Refining a nanobody against UPF0102 protein TBC1_11206

The target is UPF0102 protein TBC1_11206 from Bacteroidota: MAEHNDLGRAGEEIAAKHLRDHGYTIRDTNWRFGKDEIDIIAETDNCLVVVEVKTRTSNYFGEPEVFVNSAKQRFLVRATQAYIEKNNIEKEARFDIISVILNNTTKRVHHIEDAFYPVL

The starting nanobody, numbered sequentially along its chain, is: QVQLVESGGGLVQAGGSLRLSCAASESTYGIIQIGWFRQAPGPEREFVATIYWRLGIPYYRNSVKGRFTISRDNAKNTVYLQMNNMKPEDTAVYYCAATREVGLDSESDADYWGQGTQVTVSS

Computed backbone of the complex, before any changes:
Amino acid sequence: MAEHNDLGRAGEEIAAKHLRDHGYTIRDTNWRFGKDEIDIIAETDNCLVVVEVKTRTSNYFGEPEVFVNSAKQRFLVRATQAYIEKNNIEKEARFDIISVILNNTTKRVHHIEDAFYPVL
Amino acid sequence: QVQLVESGGGLVQAGGSLRLSCAASESTYGIIQIGWFRQAPGPEREFVATIYWRLGIPYYRNSVKGRFTISRDNAKNTVYLQMNNMKPEDTAVYYCAATREVGLDSESDADYWGQGTQVTVSS
């Protein structure tokens, strides 16, 4: 139980470090909205960047297909609009995915920019 | 409580341009999408374009893509519909609509409606 939470938290810390190393500023992490949360809210000079972090221990089934289902996309839209309103943000929003594979021998980060365009 | 007021309707020649405005009341708190529907003679208001109010991401009915552009100005609480290369089939009453939910592409999705503004395209 504690080790399960430790893996997810380690993945998010790795994702946050990746973002900082690539010129992003971290605004918030684990920002709660209703029953769910946004993993990382970051920004560039031009964009507010909402990041979903997916952490796995294995790439057993080949190259990971990184997918955010429609229910999660709808949540992210609602949560991001609430964040923008609360913080008076003037930047356009972008939705990214950071996939982290983390085990005893591997630490691999795959950052997908503009991973999805929220649909109706 | 959101109130929506359309303006900018009128008569335009085919091939011409017209810009509609939708002014929202001071309180847009919790509004997810604002957009435009239109009603020609017939039973239904049809989706034209919508924009995520804070995200700024637009969506268009296929028949208007490339001709119409929706935009918003959060500071003025206003949504615009720039209509270019207009055709007689664009003739309709245009309504501004808003929703507190994700998804505004059907009449039943809207929580708030404006009064409508007439657009007439002469051939």
């Amino acid at each position: 139980m504690a080790e399960h939470n430790d893996l997810g938290r380690a993945g998010e810390e790795i994702a946050a470090k990746h973002l900082r190393d690539h010129g992003y500023t971290i605004r918030d992490t684990n920002w709660r909205f209703g029953k769910d949360e946004i993993d990382i809210i970051a920004e560039t000079d031009n964009c507010l960047v909402v990041v979903e972090v997916k952490t796995r221990t294995s790439n057993y089934f080949g190259e990971p297909e990184v997918f955010v289902n429609s229910a999660k996309q709808r949540f992210l839209v609602r949560a991001t609009q609430a964040y923008i309103e609360k913080n008076n943000i003037e930047k356009e929003a972008r939705f990214d995915i950071i996939s982290v594979i983390l085990n005893n021998t591997t630490k691999r980060v795959h950052h997908i920019e503009d991973a999805f365009y929220p649909v109706l | 409580q959101v109130q929506l007021v359309e303006s900018g309707g009128g008569l335009v020649q085919a091939g011409g341009s017209l810009r509609l405005s939708c002014a929202a009341s001071e309180s847009t708190y919790g509004i997810i999408q604002i957009g435009w529907f239109r009603q020609a003679p017939g039973p239904e208001r049809e989706f034209v374009a919508t924009i995520y109010w804070r995200l700024g991401i637009p969506y268009y009915r296929n028949s208007v893509k490339g001709r119409f552009t929706i935009s918003r100005d959060n500071a003025k609480n206003t949504v615009y519909l720039q209509m270019n290369n207009m055709k007689p089939e664009d003739t309709a009453v245009y309504y501004c609509a808003a929703t507190r939910e994700v998804g505004l592409d059907s009449e039943s999705d809207a929580d708030y409606w404006g009064q409508g503004t007439q657009v007439t395209v002469s051939s």

All structures and binding outcomes here come from computation, not measurement.

The first candidate swaps Y59->L in the binder's CDR2, and predicted binding is stronger. The tyrosine lies against target Y117 and L120 and hydrogen-bonds to the P118 backbone, while leucine keeps only Y117. Binder Y52 moves its hydrogen bond from the target's V119 backbone to that of P118, and binder I32 eases off target Q81. These contacts do not explain the gain. This candidate becomes the parent sequence.

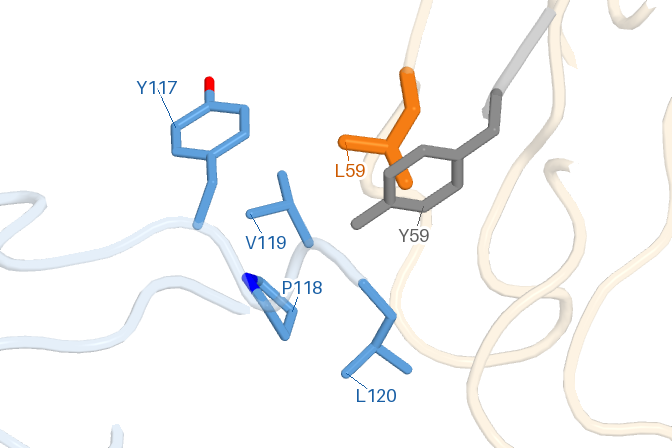
Y59->L beside target Y117, P118, V119 and L120, with the old side chain gray, the new one orange and target residues blue. Each close-up shows one of several predicted models, with close polar atoms joined by dashes; some don't hold up in repeat predictions, and the text doesn't count them.

With I32->Y in CDR1, the candidate scores far below the parent sequence. Isoleucine only grazes V77 and Q81 on a target helix, and tyrosine leaves the binder without a reliable placement. The larger ring may not fit there.

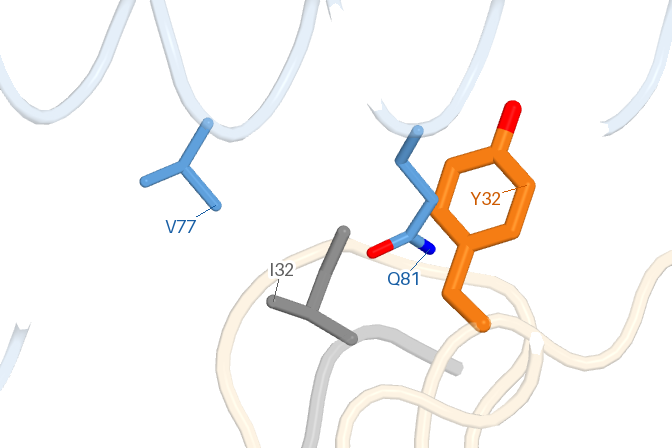
I32->Y near target V77 and Q81.

G103->N in CDR3 makes predicted binding much weaker. The glycine just brushes target L120, yet with asparagine no convincing complex forms. The loop may need glycine's flexibility or lack of bulk.

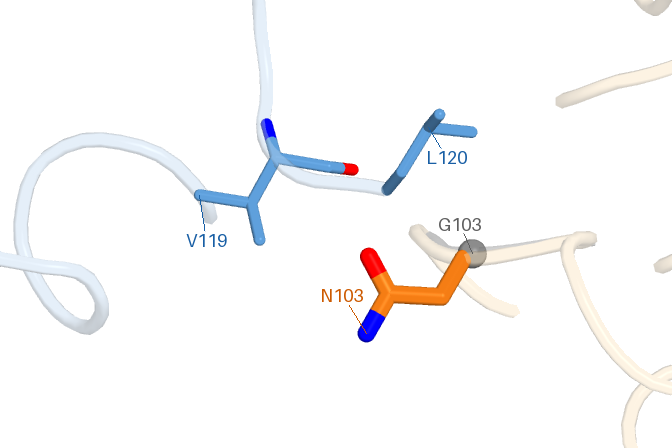
G103->N near target V119 and L120.

The swap I32->V also scores far below the parent sequence. Valine is just one carbon shorter, but the binder's position becomes uncertain. Since larger and smaller residues both fare badly, isoleucine's exact shape may support the loops, which its light target contacts would not reveal.

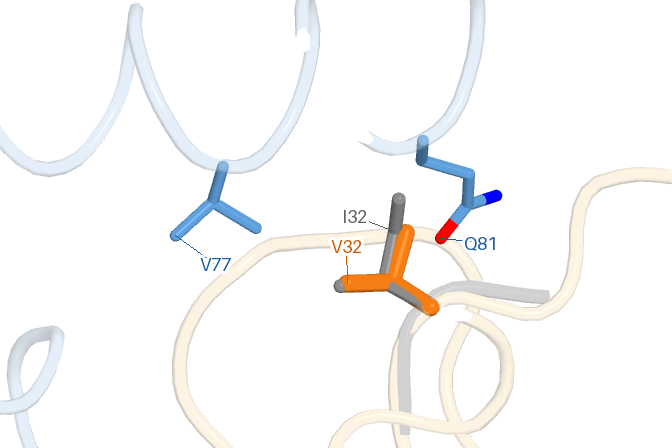
I32->V near target V77 and Q81.

For I31->R in CDR1, predicted binding is much weaker. Binder I31 hydrogen-bonds to target Q81 through its backbone. Arginine could in principle do the same, yet no dependable pose emerges, so the hydrophobic side chain may hold that backbone in place.

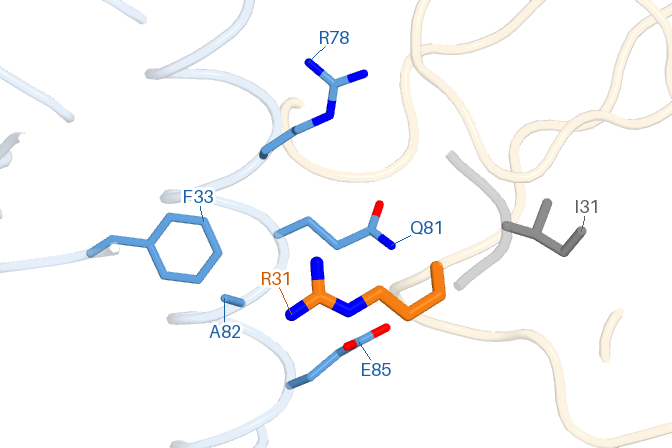
I31->R, laid onto the earlier pose, with target F33, R78, Q81, A82 and E85.

Next comes L55->R in CDR2, which scores far below the parent sequence. Leucine nestles among target V77, T80, Q81, A93 and F95, between helix and strand, and forms a backbone-to-backbone hydrogen bond with A93. Arginine yields no trustworthy complex, probably because this largely nonpolar pocket cannot compensate a buried charge.

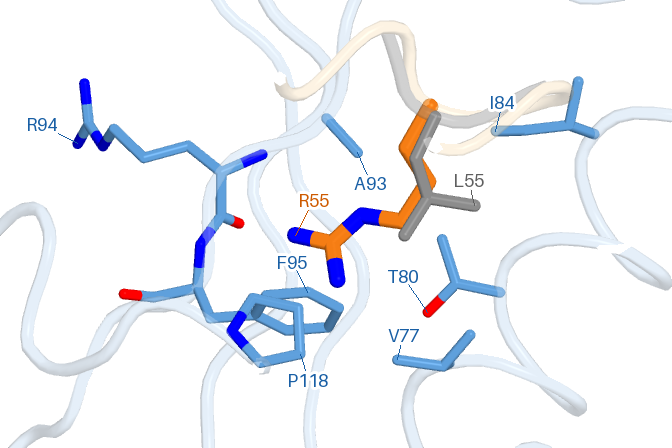
L55->R, laid onto the earlier pose, with target V77, T80, I84, A93, R94, F95 and P118.

Y29->R/D105->V, in CDR1 and CDR3, gives stronger predicted binding. Binder Y29 skims target E85 and D105 rests on target L120, but neither replacement makes a lasting contact, and binder V102 lets go of target R78. Removing an acid from beside a leucine may help, as may a positive charge near E85, though neither swap is isolated. Both pass into the parent sequence.

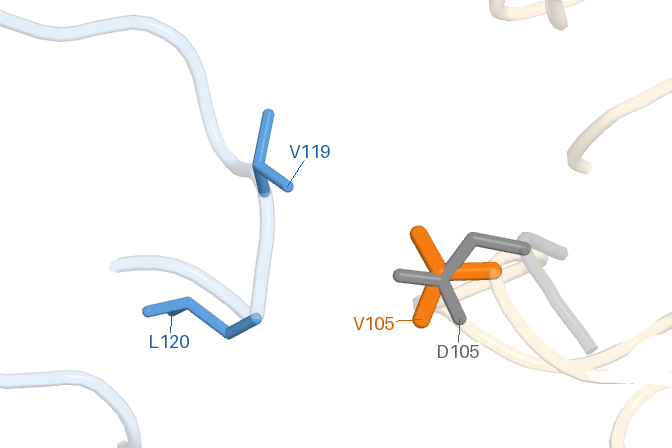
D105->V near target V119 and L120.

Predicted binding is much weaker with I31->M/G56->N/R100->I, one swap in each CDR. In the parent sequence, the backbones of I31 and R100 hydrogen-bond to target Q81 and R78 respectively, and G56 lightly meets target E92. The candidate has no reliable pose, and any of the three could be responsible.

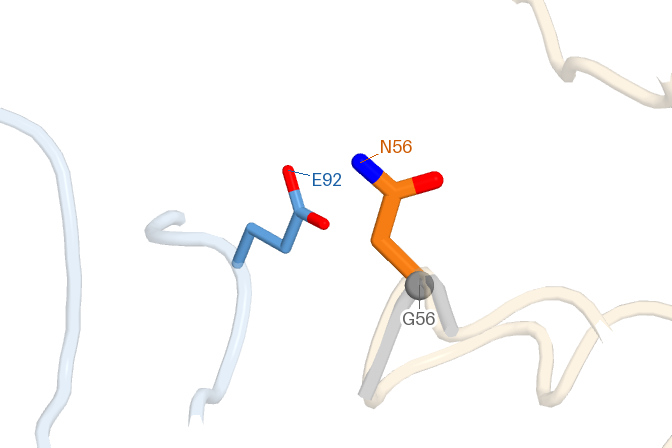
G56->N near target E92.

The CDR2 pair R54->Q/L55->Y scores far below the parent sequence. Binder R54 lies along target Q81 and I84 and forms a salt bridge with E85, while L55 fills the adjacent pocket. Glutamine removes the charge, and tyrosine brings bulk and a hydroxyl. Either could explain why the binder no longer settles convincingly.

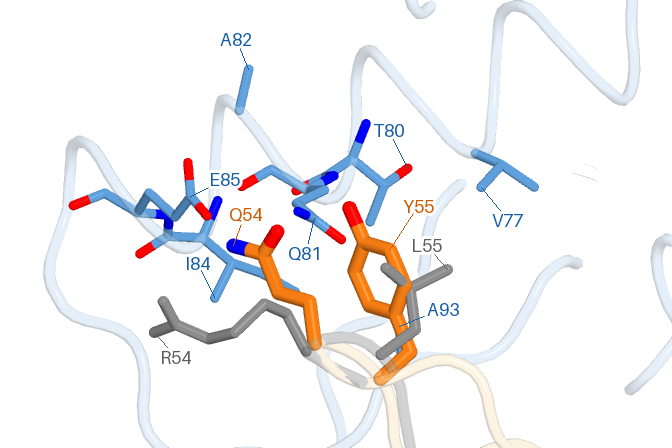
R54->Q/L55->Y, laid onto the earlier pose, with target V77, T80, Q81, A82, I84, E85 and A93.

With R54->K, predicted binding is about unchanged. Lysine still touches target Q81 and E85, but loses the I84 contact and the salt bridge. That bridge therefore seems dispensable, at least with another long, positive side chain in place. The parent sequence keeps arginine.

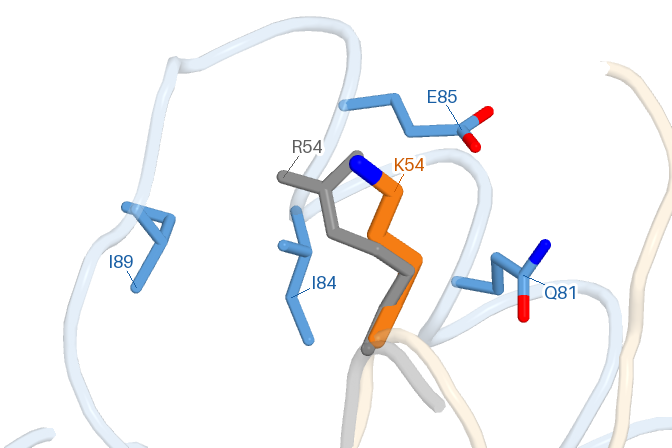
R54->K beside target Q81, I84, E85 and I89.

G56->H/E101->Y, in CDR2 and CDR3, scores far below the parent sequence. It adds a ring where glycine grazes target E92 and removes the acid that pairs with target R78. No credible pose remains. Crowding at the CDR2 turn and loss of the salt bridge are both plausible causes.

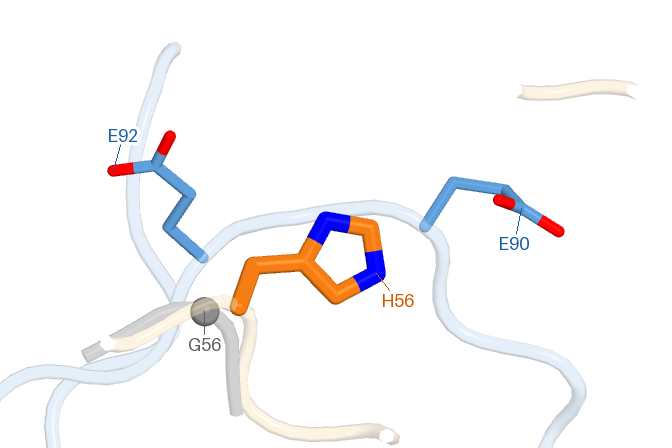
G56->H near target E90 and E92.

L59->Y restores the original tyrosine, and predicted binding is stronger. Leucine by now leans on target V119, whereas tyrosine lies against Y117, an aromatic partner. Both directions of this swap have scored higher, so the preference may depend on the rest of the binder, which has since changed at 29 and 105. Tyrosine rejoins the parent sequence.

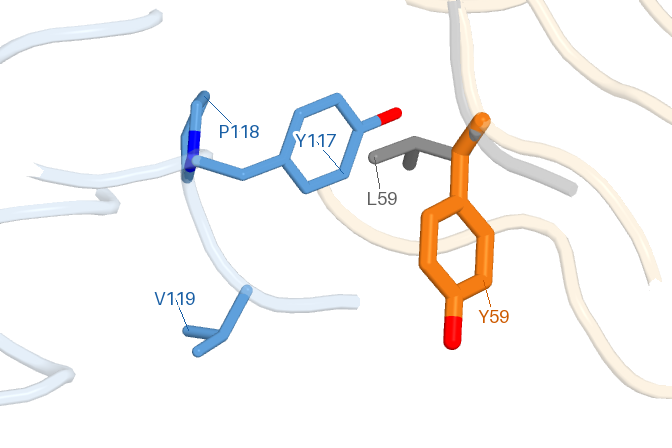
L59->Y beside target Y117, P118 and V119.

A candidate with P58->R in CDR2 scores above the parent sequence. Proline hardly reaches target Y117, while arginine forms a salt bridge with target E92. Binder framework residue R72 now pairs with E92 as well, and binder V105 meets target L120. Matching this acid with positive charge probably drives the gain, and R58 is carried forward.

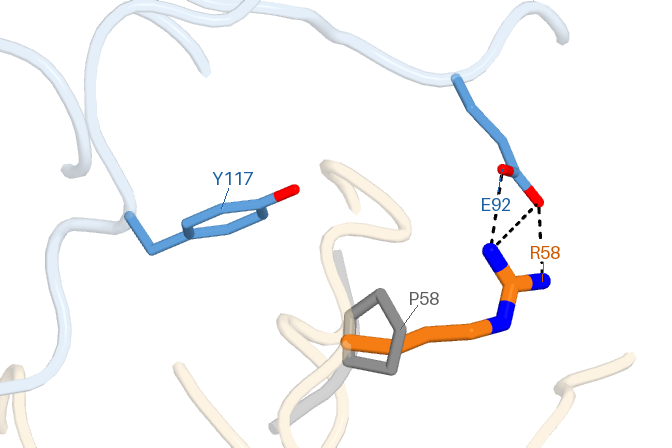
P58->R with target E92 and Y117.

I31->E/I32->T/R54->N leads to much weaker predicted binding. All three binder residues face the target helix around Q81, and their replacements leave the pose unresolved. Two hydrophobic residues turn polar, and the positive charge beside target E85 disappears. Earlier results at 31 and 32 make those swaps suspect, but the effects cannot be separated.

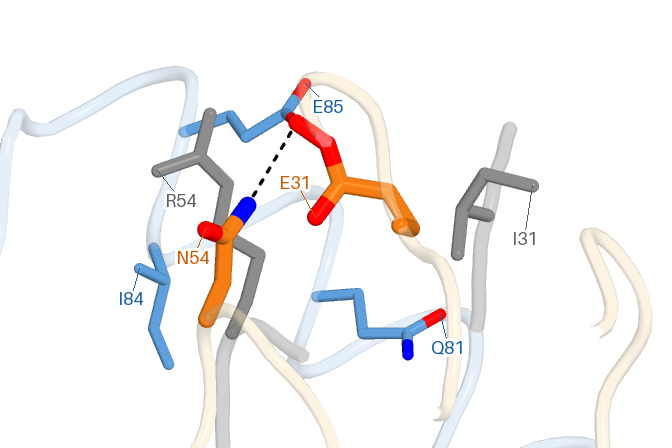
I31->E and R54->N with target Q81, I84 and E85.

I57->F in CDR2 scores about level with the parent sequence. Phenylalanine keeps isoleucine's contacts with target A93, F95 and Y117 and adds P118. The binder's G30 backbone gains a hydrogen bond to target E85, binder R54 trades its E85 salt bridge for contact with I84, and binder Y52 shifts its hydrogen bond from P118 to V119. Gains and losses may cancel, and the swap is not kept.

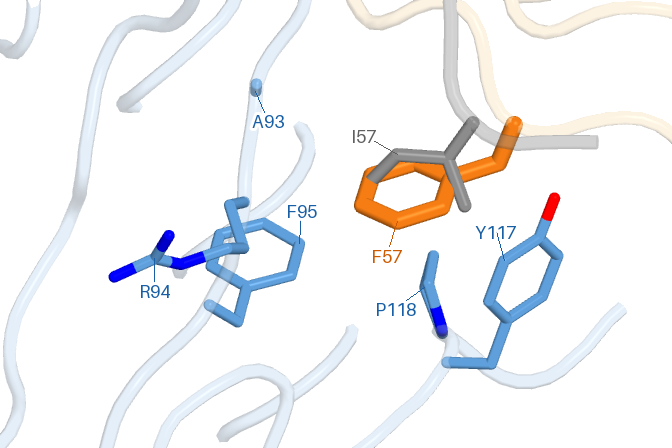
I57->F beside target A93, R94, F95, Y117 and P118.

For I32->F/Y52->G/V102->L, spanning all three CDRs, predicted binding is much weaker. Binder Y52 contacts target V77 and P118 and hydrogen-bonds to the P118 backbone, and glycine has no side chain to do this. Binder V102 sits against target R74 and V77, where leucine may fit differently, and the sensitive position 32 again receives a ring. No reliable complex results, and no one swap can be blamed.

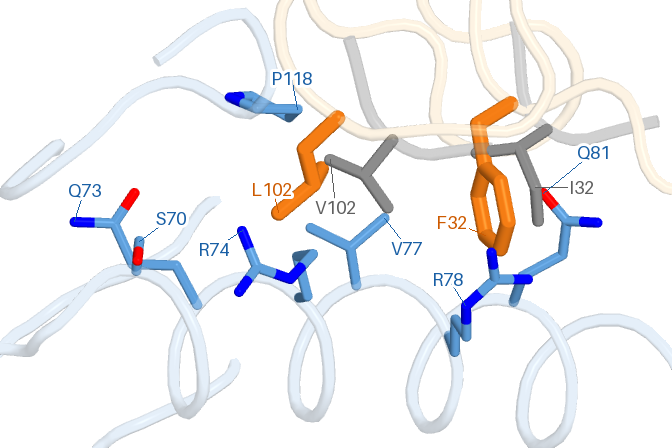
I32->F and V102->L with target S70, Q73, R74, V77, R78, Q81 and P118.

Y52->V/L55->F scores far below the parent sequence. The binder docks in a shifted pose. Valine touches target V77 and V119 but cannot supply tyrosine's hydrogen bond. Phenylalanine keeps target V77, T80, A93 and F95, but loses Q81, I84 and the backbone bond to A93. Binder R29 and G30 gain hydrogen bonds with target E85, while I31 and R54 lose hold of Q81. New contacts at the rim apparently cannot repay a disturbed center.

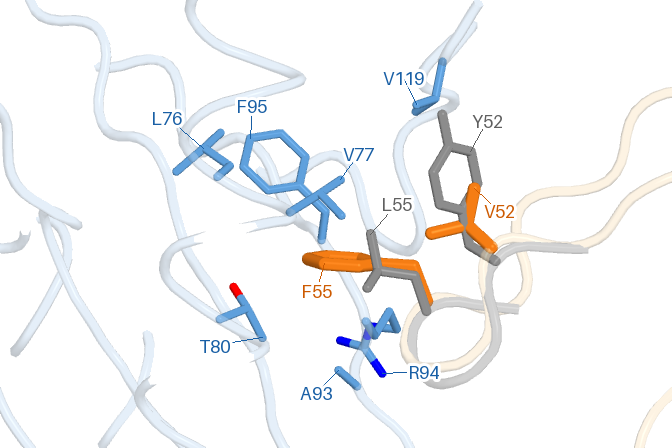
Y52->V/L55->F, with the old binder laid onto the new pose, beside target L76, V77, T80, A93, R94, F95 and V119.

With Q33->A/I57->F/V105->L, predicted binding is stronger. Neither residue at 33 in CDR1 holds a target contact. F57 again adds target P118, and L105 stays on target L120, now joined by binder framework residue F47. Binder G30 and I32 engage target E85 and Q81 respectively, while R54 loses its salt bridge and Y52 its bond to P118. Since I57->F alone was neutral, the gain probably involves the other swaps, perhaps through better hydrophobic cover of L120. All three are kept.

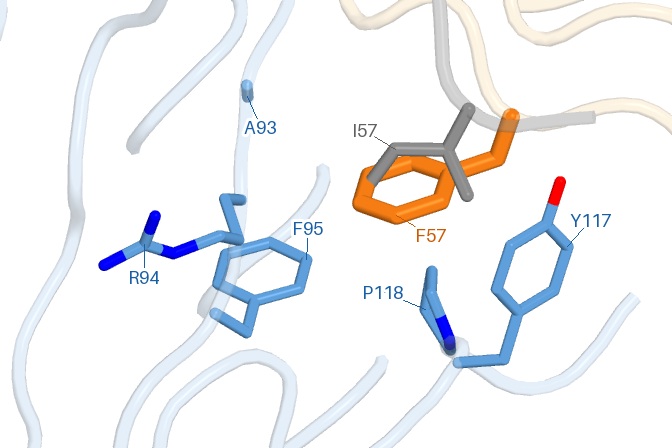
I57->F with target A93, R94, F95, Y117 and P118.

This candidate is the best overall. It differs from the start by Y29->R/Q33->A/I57->F/P58->R/D105->L, with much stronger predicted binding and a confidently modelled interface.

Its sequence is: QVQLVESGGGLVQAGGSLRLSCAASESTRGIIAIGWFRQAPGPEREFVATIYWRLGFRYYRNSVKGRFTISRDNAKNTVYLQMNNMKPEDTAVYYCAATREVGLLSESDADYWGQGTQVTVSS

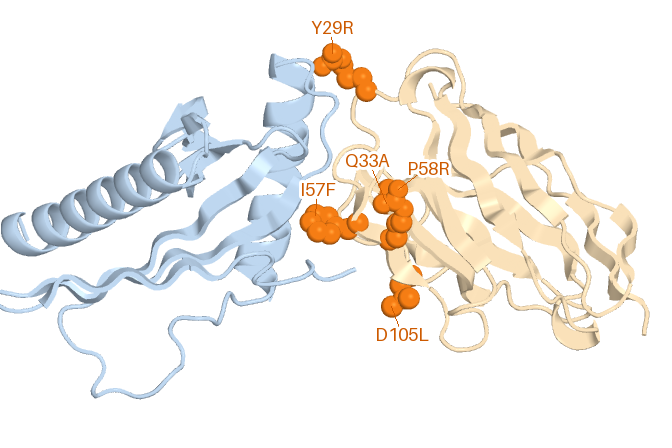
The whole final complex, with the target pale blue, the binder pale orange and side chains that differ from the start as orange spheres.

Against this target, the predictions favor an interface centered on CDR2. Binder position 55 suits leucine, which fills the pocket lined by target V77, T80, Q81, I84, A93 and F95. Position 57 takes isoleucine or phenylalanine beside it. Tyrosines at 52 and 59 cover the target's Y117 to L120 stretch and hydrogen-bond to its backbone, although the preference at 59 depends on context. The best design also surrounds target L120 with hydrophobic F47 and L105.

Around that center, the predictions favor complementary charge: binder R58 and R72 at target E92, and binder E101 at target R78. Position 54 accepts arginine or lysine. They also favor leaving binder I31, I32 and G103 alone, however modest their contacts look, and keeping charge out of the pocket at 55. Rings at 55 and replacements for G56, Y52 or V102 look risky too, though these appear only in combined swaps.